The target is a YolD-like protein from Paenibacillaceae, and the binder is an antibody Fv. The site spans part of a helix, neighboring strands and the loops beside them, mixing hydrophobic side chains with polar and charged ones.

Target: MAKTPKRPTRDEFVLEEIGNQITESFNEESTVLLTIWAWENQVRGQIVHLDSRTGKVHVDNGQETIKIPFMDIMALDYPRD

Starting design: VH: QVQLQESGPGLVKPSETLSLTCTVSGFIEEYDNFHWVRQAPGKGLEWLGVIIGGGFTKYNTPFTSRLTISVDTSKNQFSLKLSSVTAADTAVYYCARSIDSEDIHWGQGTLVTVSS VL: EIVLTQSPDFQSVTPKEKVTITCRASQSIERRLHWYQQKPDQSPKLLIKHASTLASGIPSRFSGSGSGTDFTLTINSLEAEDAATYYCQQHQGRTWTFGQGTKLEIK

The predicted pose of the binder on its target:
């Protein structure tokens, strides 16, 4: 019924920073917390693939591999142990 | 349809270097994972190593001093070199491609015999 | 360094019976486990991914369960074509380890 809220426009430097964090986290095999547009909960997991054809980032959360559009990733943080 | 085909000499002399190539039908993406696995006659599967995004490699511990895995994206190929082989290295060698641990494709395997 | 131990090493069973094969990991791998079937002179064939998800084209008589360290492959109502060696495989940290294999023969 209600419209999905429109994703905020972000400038190119913000998108580039998120992209760099994703690539670094992929290479380092880091556990990350991803904030996803219009999702209630963050995704905790490891980035295991970057698919340039679909623009999706694949995240292994220990139970399954989730495919998330790059443009829906609003933030990447590192969990505190 | 993604297909993988191993190629290389079937016979290698002891102390020499075993060299194999896996040709991938279709394009190699930068972040794909490419594995080598072998199986000695009558034995189980043994993982050798992987080359992953950016050209990083991980090798099974017994092979770290002898094994090199590389990729040539312009030829849709990845390769294995195993130095200083002995009869214990006689096996069927498989290449495999994994895209995120969900899509796994195996080559048909190639027998390499180490004998004088 | 993750060791996978399968049980049993060998089993001979009658067609239409249920078979259970177990795989135990030396440390938790959550659900990062695949099951393979391998017939003589063939490449391994993926049966079950992520502990319990049936791979494409695999008959529904195959199923998988488990999480953490203890995993099970179940084959309901065996068929003659199921005679093969079965391997579990972990995929944590982009490295692979295989179990030693379970050879299944059909009487």
């Amino acid at each position: 019924m209600a419209k999905t809220p429109k994703r905020p426009t972000r400038d190119e430097f913000v998108l580039e920073e998120i992209g760099n964090q994703i690539t670094e986290s992929f290479n380092e095999e880091s556990t990350v917390l991803l904030t996803i547009w219009a999702w209630e909960n963050q995704v905790r997991g490891q980035i295991v693939h970057l698919d340039s054809r679909t623009g999706k980032v694949h995240v292994d959360n220990g139970q399954e591999t989730i495919k998330i559009p790059f443009m829906d990733i609003m933030a990447l943080d590192y969990p505190r142990d | 349809q993604v297909q993988l085909q191993e190629s290389g000499p079937g016979l290698v002399k002891p102390s020499e270097t075993l060299s194999l190539t896996c040709t991938v039908s279709g394009f190699i993406e930068e972040y794909d994972n490419f594995h080598w696995v072998r199986q000695a006659p009558g034995k189980g599967l043994e993982w050798l190593g992987v080359i992953i995004g950016g050209g990083f490699t991980k090798y099974n511990t017994p092979f770290t001093s002898r094994l090199t895995i590389s990729v040539d994206t312009s030829k849709n190929q990845f390769s294995l070199k195993l130095s200083s082989v002995t009869a214990a290295d006689t096996a069927v060698y498989y290449c495999a491609r994994s895209i995120d641990s969900e899509d796994i494709h195996w080559g048909q395997g190639t027998l390499v015999t180490v004998s004088s | 360094e993750i060791v996978l131990t399968q049980s049993p090493d060998f089993q001979s069973v009658t067609p239409k019976e249920k078979v259970t094969i177990t795989c135990r990991a030396s440390q938790s791998i959550e659900r990062r486990l695949h099951w393979y079937q391998q017939k003589p002179d063939q490449s391994p064939k993926l049966l079950i991914k992520h502990a319990s998800t049936l791979a494409s084209g695999i008959p529904s008589r195959f199923s998988g369960s488990g999480s953490g360290t203890d995993f099970t492959l179940t084959i309901n109502s065996l068929e003659a074509e199921d005679a093969a060696t079965y391997y579990c495989q972990q995929h944590q940290g982009r490295t692979w380890t295989f179990g030693q294999g379970t050879k299944l023969e059909i009487k």

Residues are numbered sequentially along each chain, not by an antibody scheme, and binder positions are marked VH or VL. On the target, the helix presents F26 and N27, with E29 just beyond it. The strands supply V48, H49, L50, H58, D60 and T65, and a loop runs from N61 to E64.

Every structure and outcome here is a computational prediction, and none is a laboratory measurement. Each round is compared with the working design, the best variant so far.

Round 1 changes Y to K at VH position 31 and F to I at VH position 56. The predicted effect is negative. The tyrosine lay against target F26 and L50, while the phenylalanine only grazed target N27. The variant cannot be placed reliably on the target. Lost aromatic packing is a plausible cause, though the two mutations are not separated.

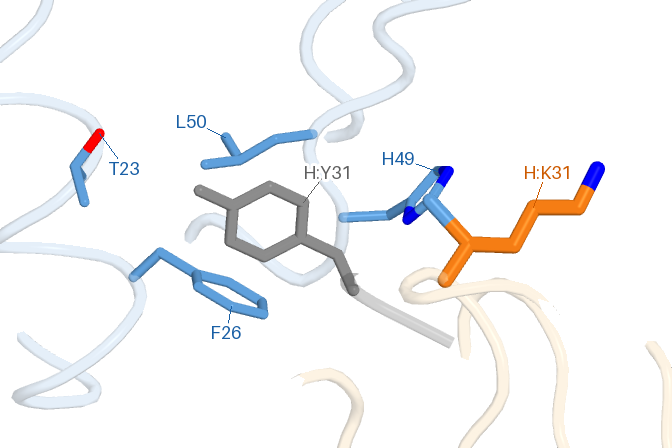
Y to K at VH position 31 near target T23, F26, H49 and L50, with the old side chain gray, the new one orange and target residues blue. These views use one predicted model apiece and draw its polar contacts as dashes; the text counts only contacts that most of the models share.

Round 2 changes R to T at VL position 31 and G to N at VL position 93, with a neutral predicted effect. Threonine keeps the arginine's backbone-to-backbone hydrogen bond with target G62 and its contacts with Q63, suggesting that this loop does not require a positive charge. The asparagine adds a hydrogen bond to target Q46, but neither mutation is kept.

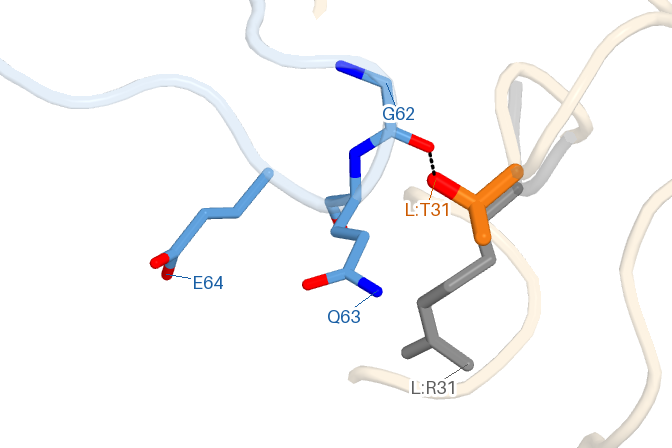
R to T at VL position 31, with target G62, Q63 and E64.

In round 3, R to L at VL position 31 has a negative predicted effect. The arginine's hydrogen bonds to target G62 and Q63 give way to an uncertain interface. Unlike arginine or threonine, leucine has no side-chain donor, which may leave it poorly matched to the loop's exposed backbone.

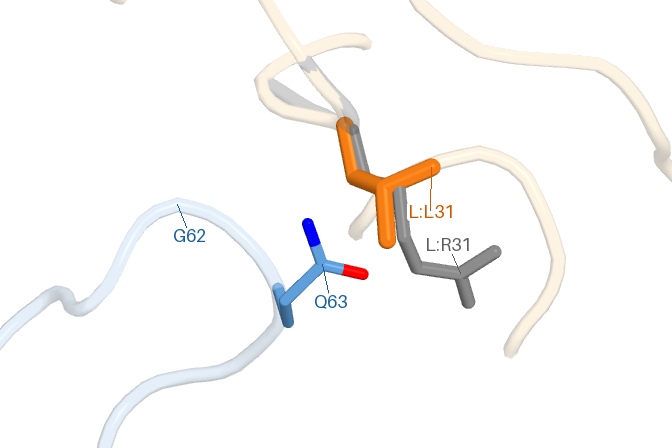
R to L at VL position 31, with target G62 and Q63.

Round 4 pairs K to H at VH position 58 with S to Y at VH position 101. The predicted effect is neutral. A salt bridge to target E29 becomes a hydrogen bond, while tyrosine rests on target V48 and D60 where serine only skimmed T65. A loss and a gain may be cancelling.

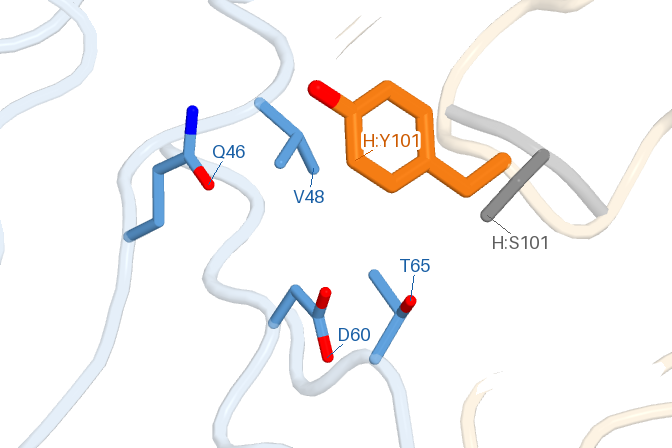
S to Y at VH position 101, with target Q46, V48, D60 and T65.

Round 5, G to Y at VH position 53, leaves the prediction essentially unchanged. Glycine lay just within reach of target N27, and the much larger ring finds no lasting partner. Elsewhere, new packing against target H49 and R53 comes with a close approach of like charges, VH E29 and target D51.

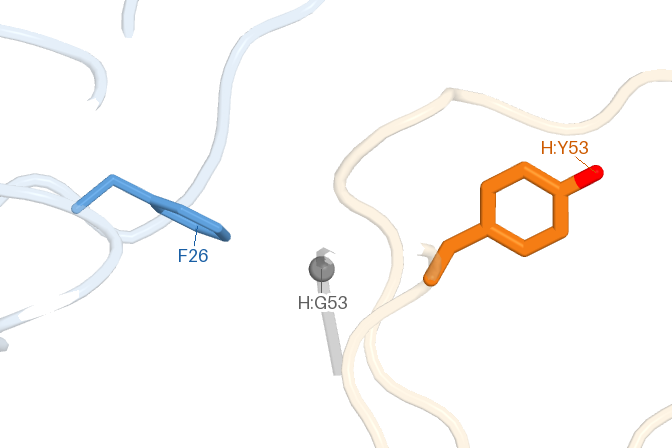
G to Y at VH position 53, with target F26.

Round 6 changes R to L at VL position 94, and the predicted effect is negative. The arginine formed a salt bridge with target E29, hydrogen-bonded to the F26 backbone and packed against both residues. Leucine can offer only packing, which may be why no dependable complex emerges.

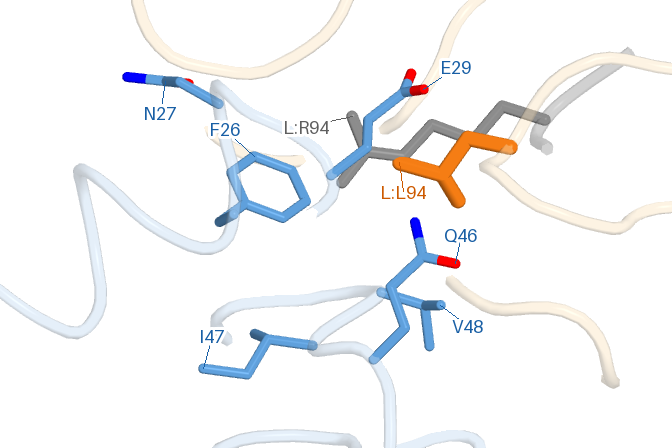
R to L at VL position 94, with target F26, N27, E29 and Q46 to V48.

For round 7, R to Y at VL position 94, the predicted effect is negative. Tyrosine is large and can donate a hydrogen bond, yet the binder's placement is uncertain. Arginine's charge and reach toward target E29 appear hard to replace.

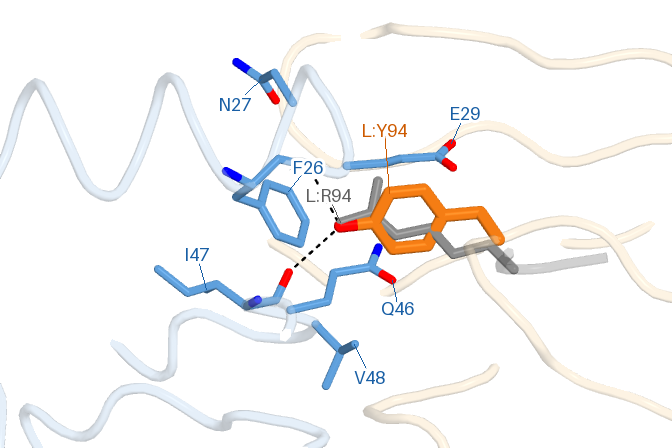
R to Y at VL position 94, with target F26, N27, E29 and Q46 to V48.

Round 8 combines D to P at VH position 100 with R to D at VL position 31. The predicted effect is strongly negative, and the new contacts cannot be read reliably. Proline cannot reproduce the aspartate's hydrogen bond to target H58, and the new VL aspartate would face a loop near acidic target D60 and E64. Either mutation could be responsible.

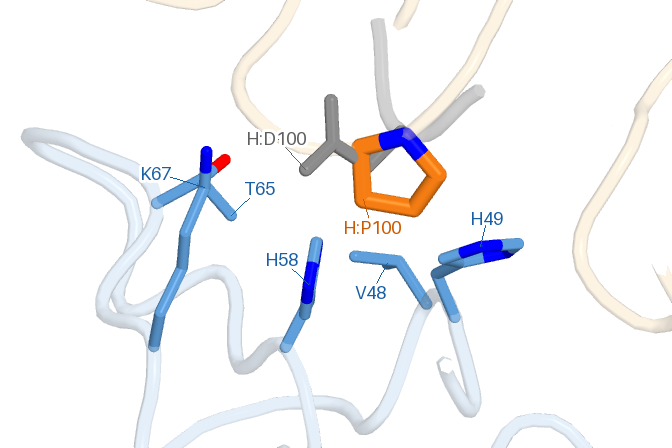
D to P at VH position 100, laid onto the working design's pose, with target V48, H49, H58, T65 and K67.

Round 9 changes Y to M at VH position 31 and R to N at VL position 94, with a strongly negative predicted effect. Both original residues pressed against target F26. Removing that support from both chains at once may explain why the variant has no well-defined position.

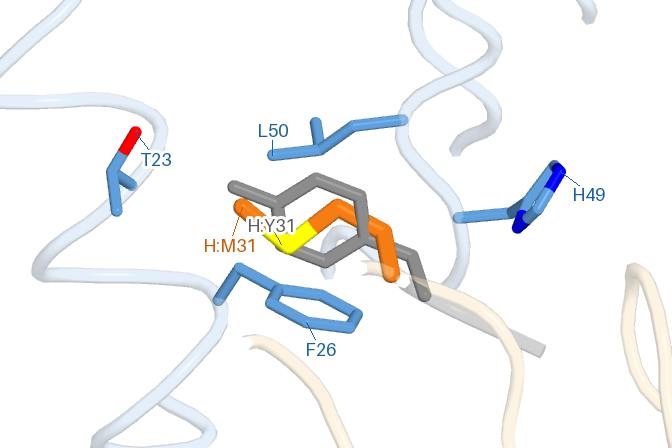
Y to M at VH position 31, with target T23, F26, H49 and L50.

Round 10 changes R to I at VL position 32 and R to Y at VL position 94. The predicted effect is strongly negative. Neither replacement can form the former salt bridges to target D60 and E29, and the complex is unresolved. The drop exceeds that of round 7, suggesting that VL R32 makes its own contribution.

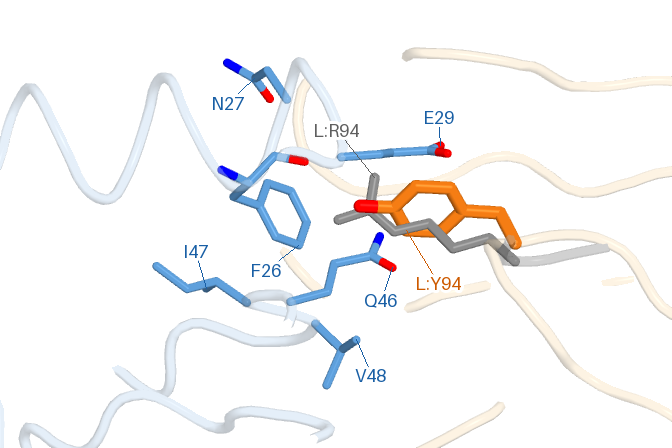
R to Y at VL position 94, laid onto the working design's pose, with target F26, N27, E29 and Q46 to V48.

In round 11, G to N at VH position 54 has a strongly positive predicted effect. Glycine had no consistent partner, and asparagine only brushes target F26 and N27. Such light contacts do not explain so large a gain, although replacing a flexible glycine may steady the loop. This variant becomes the working design.

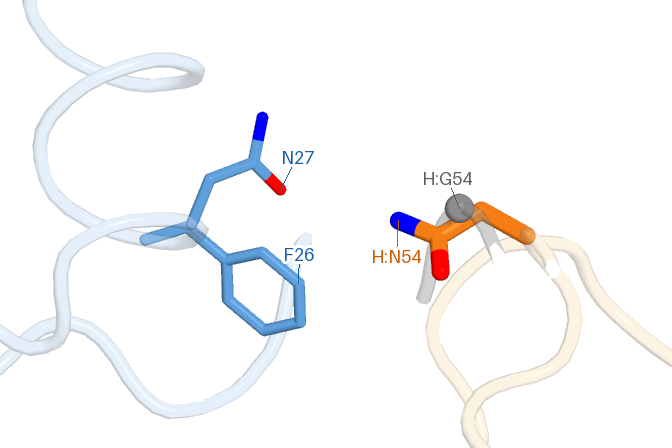
G to N at VH position 54, with target F26 and N27.

Round 12 changes F to R at VH position 56 and S to P at VH position 101. The predicted effect is positive. Two marginal contacts give way to firmer ones, arginine against target N27 and proline against target V48, although VH D100 loses its packing with target T65. Proline may also stiffen its loop. The credit cannot be divided, and both mutations are carried forward.

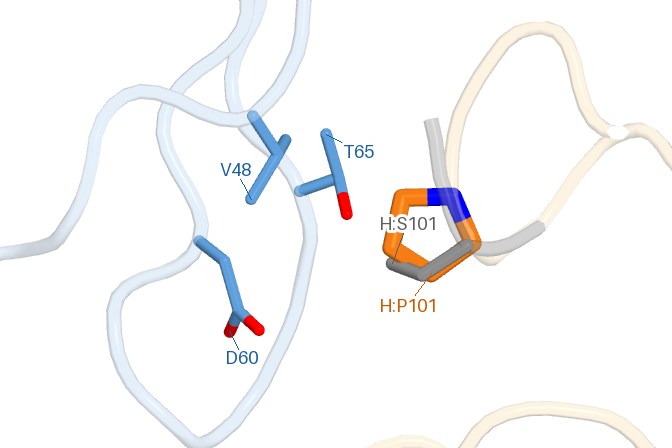
S to P at VH position 101, with target V48, D60 and T65.

Round 13, E to L at VH position 29, is neutral in its predicted effect. The glutamate, paired with target R53 in the starting design, by now only grazes S52. Leucine settles against target H49 without evident benefit and is not kept.

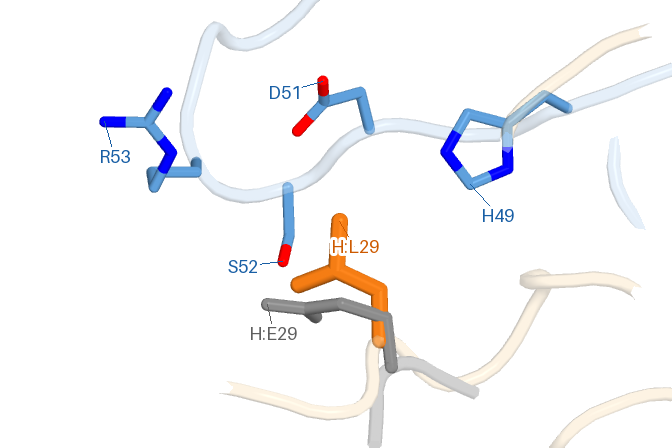
E to L at VH position 29, with target H49, D51, S52 and R53.

Round 14 pairs E to S at VH position 102 with R to H at VL position 32, and the predicted effect is negative. Serine gives up the glutamate's hydrogen bond and packing with target T65. Histidine still meets target D60, but through a hydrogen bond and packing instead of a salt bridge. VL E30 and R31 also lose contacts with target G62, so this whole edge of the interface may loosen.

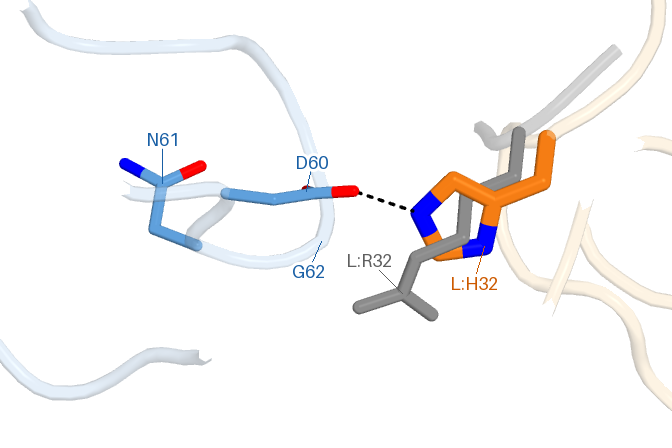
R to H at VL position 32, with target D60, N61 and G62.

Round 15 changes E to S at VH position 29 and E to D at VH position 102. The predicted effect is positive. Serine stays peripheral, near target H49 and L50, while the shorter aspartate still hydrogen-bonds to target T65. VH Y31 gains packing with target H49, and VH D100 with target H58 and T65. The smaller side chains may let their neighbors sit closer, and both join the working design.

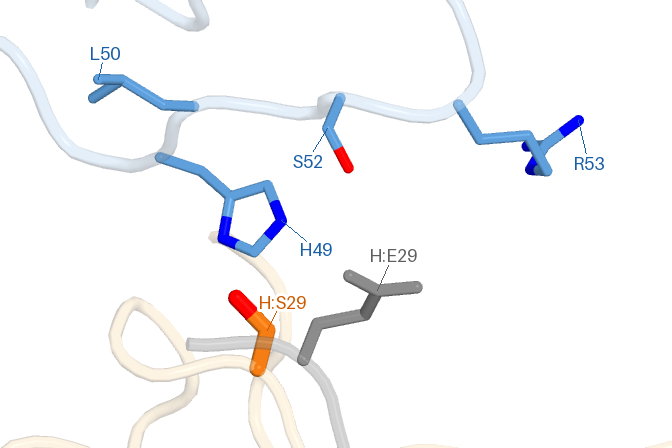
E to S at VH position 29, with target H49, L50, S52 and R53.

In round 16, D to S at VH position 100 and R to N at VL position 31 together have a negative predicted effect. Serine scarcely reaches target H58 and T65, losing the hydrogen bond to H58. Asparagine retains the backbone pairing with target G62 but drops the hydrogen bond to Q63. A new bond from VH D32 to target H49 apparently does not compensate.

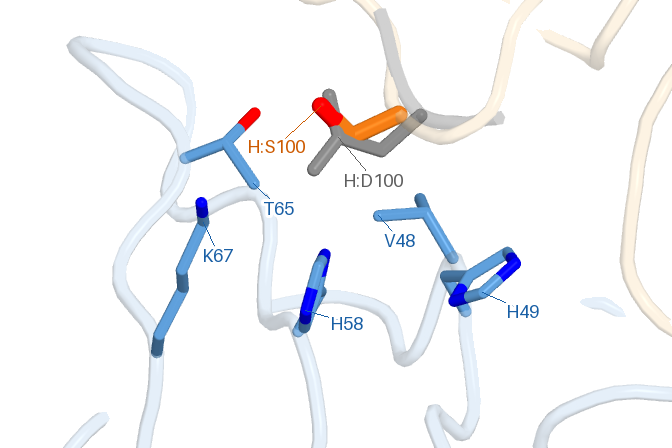
D to S at VH position 100, with target V48, H49, H58, T65 and K67.

Round 17 changes Y to V at VH position 31 and P to N at VH position 101. The predicted effect is strongly negative. Valine reaches target H49 but not F26 or L50, and asparagine abandons target V48. VH I99 also loses its hold on target H49, and VL R31 its hydrogen bond to target Q63. Uncovering the hydrophobic part of the site probably unsettles the contacts around it.

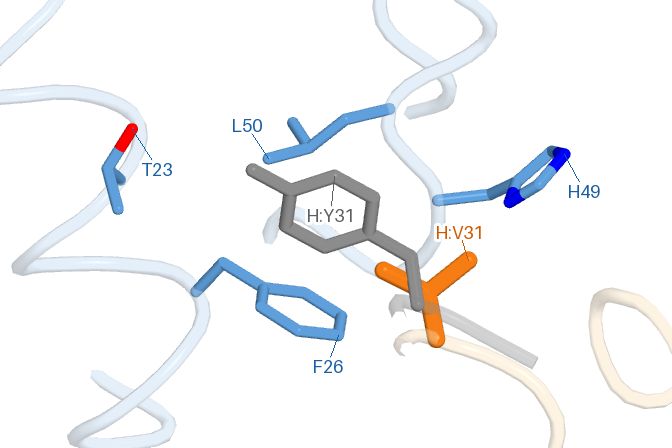
Y to V at VH position 31, with target T23, F26, H49 and L50.

Round 18 changes H to S at VL position 50, with a neutral predicted effect. Histidine lay against target Q63 and E64, whereas serine meets only E64. The salt bridge to target E29 passes from VL R94 to VH R56, so that charge still has a partner. The mutation is not kept.

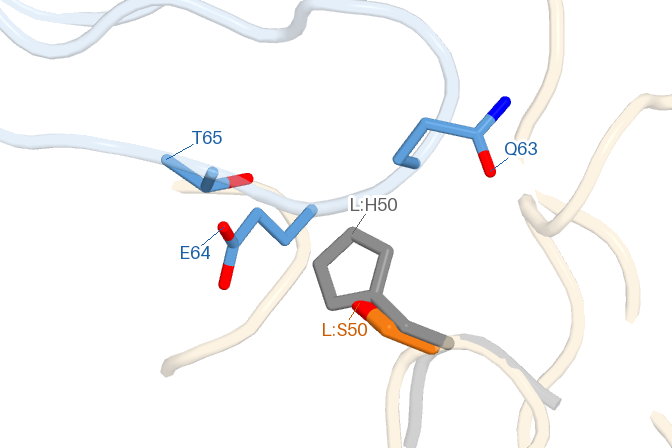
H to S at VL position 50, with target Q63, E64 and T65.

The best design overall is the working design from round 15, and its predicted improvement over the start is large. It carries E to S at position 29, G to N at 54, F to R at 56, S to P at 101 and E to D at 102, all in VH. Its interface is modelled with confidence and includes hydrogen bonds from VH N54 and R56 to target N27.

Final design: VH: QVQLQESGPGLVKPSETLSLTCTVSGFISEYDNFHWVRQAPGKGLEWLGVIIGNGRTKYNTPFTSRLTISVDTSKNQFSLKLSSVTAADTAVYYCARSIDPDDIHWGQGTLVTVSS VL: EIVLTQSPDFQSVTPKEKVTITCRASQSIERRLHWYQQKPDQSPKLLIKHASTLASGIPSRFSGSGSGTDFTLTINSLEAEDAATYYCQQHQGRTWTFGQGTKLEIK

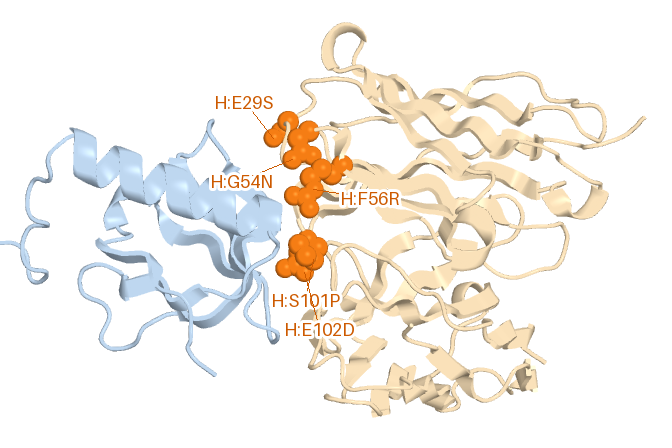
The whole final complex, with the target pale blue, the binder pale orange and side chains that differ from the start as orange spheres.

Against this target, the predictions favor hydrophobic packing bordered by matched polar groups. Tyrosine at VH 31 covers target F26, H49 and L50, supported by isoleucines at VH 52 and 99, while proline at VH 101 meets target V48. Arginines at VL 94 and VL 32 pair with target E29 and D60. Aspartates at VH 100 and 102 hydrogen-bond to target H58 and T65, and arginine or threonine at VL 31 engages the backbone of the target loop. Near target N27, the predictions favor arginine at VH 56 and especially asparagine at VH 54, the only gain traced to a single mutation.

They disfavor uncharged replacements for the arginines at VL 94 and 32, leucine at VL 31, and combinations that remove VH Y31 or D100. Added hydrophobic bulk at VH 29 or 53 brings no predicted benefit.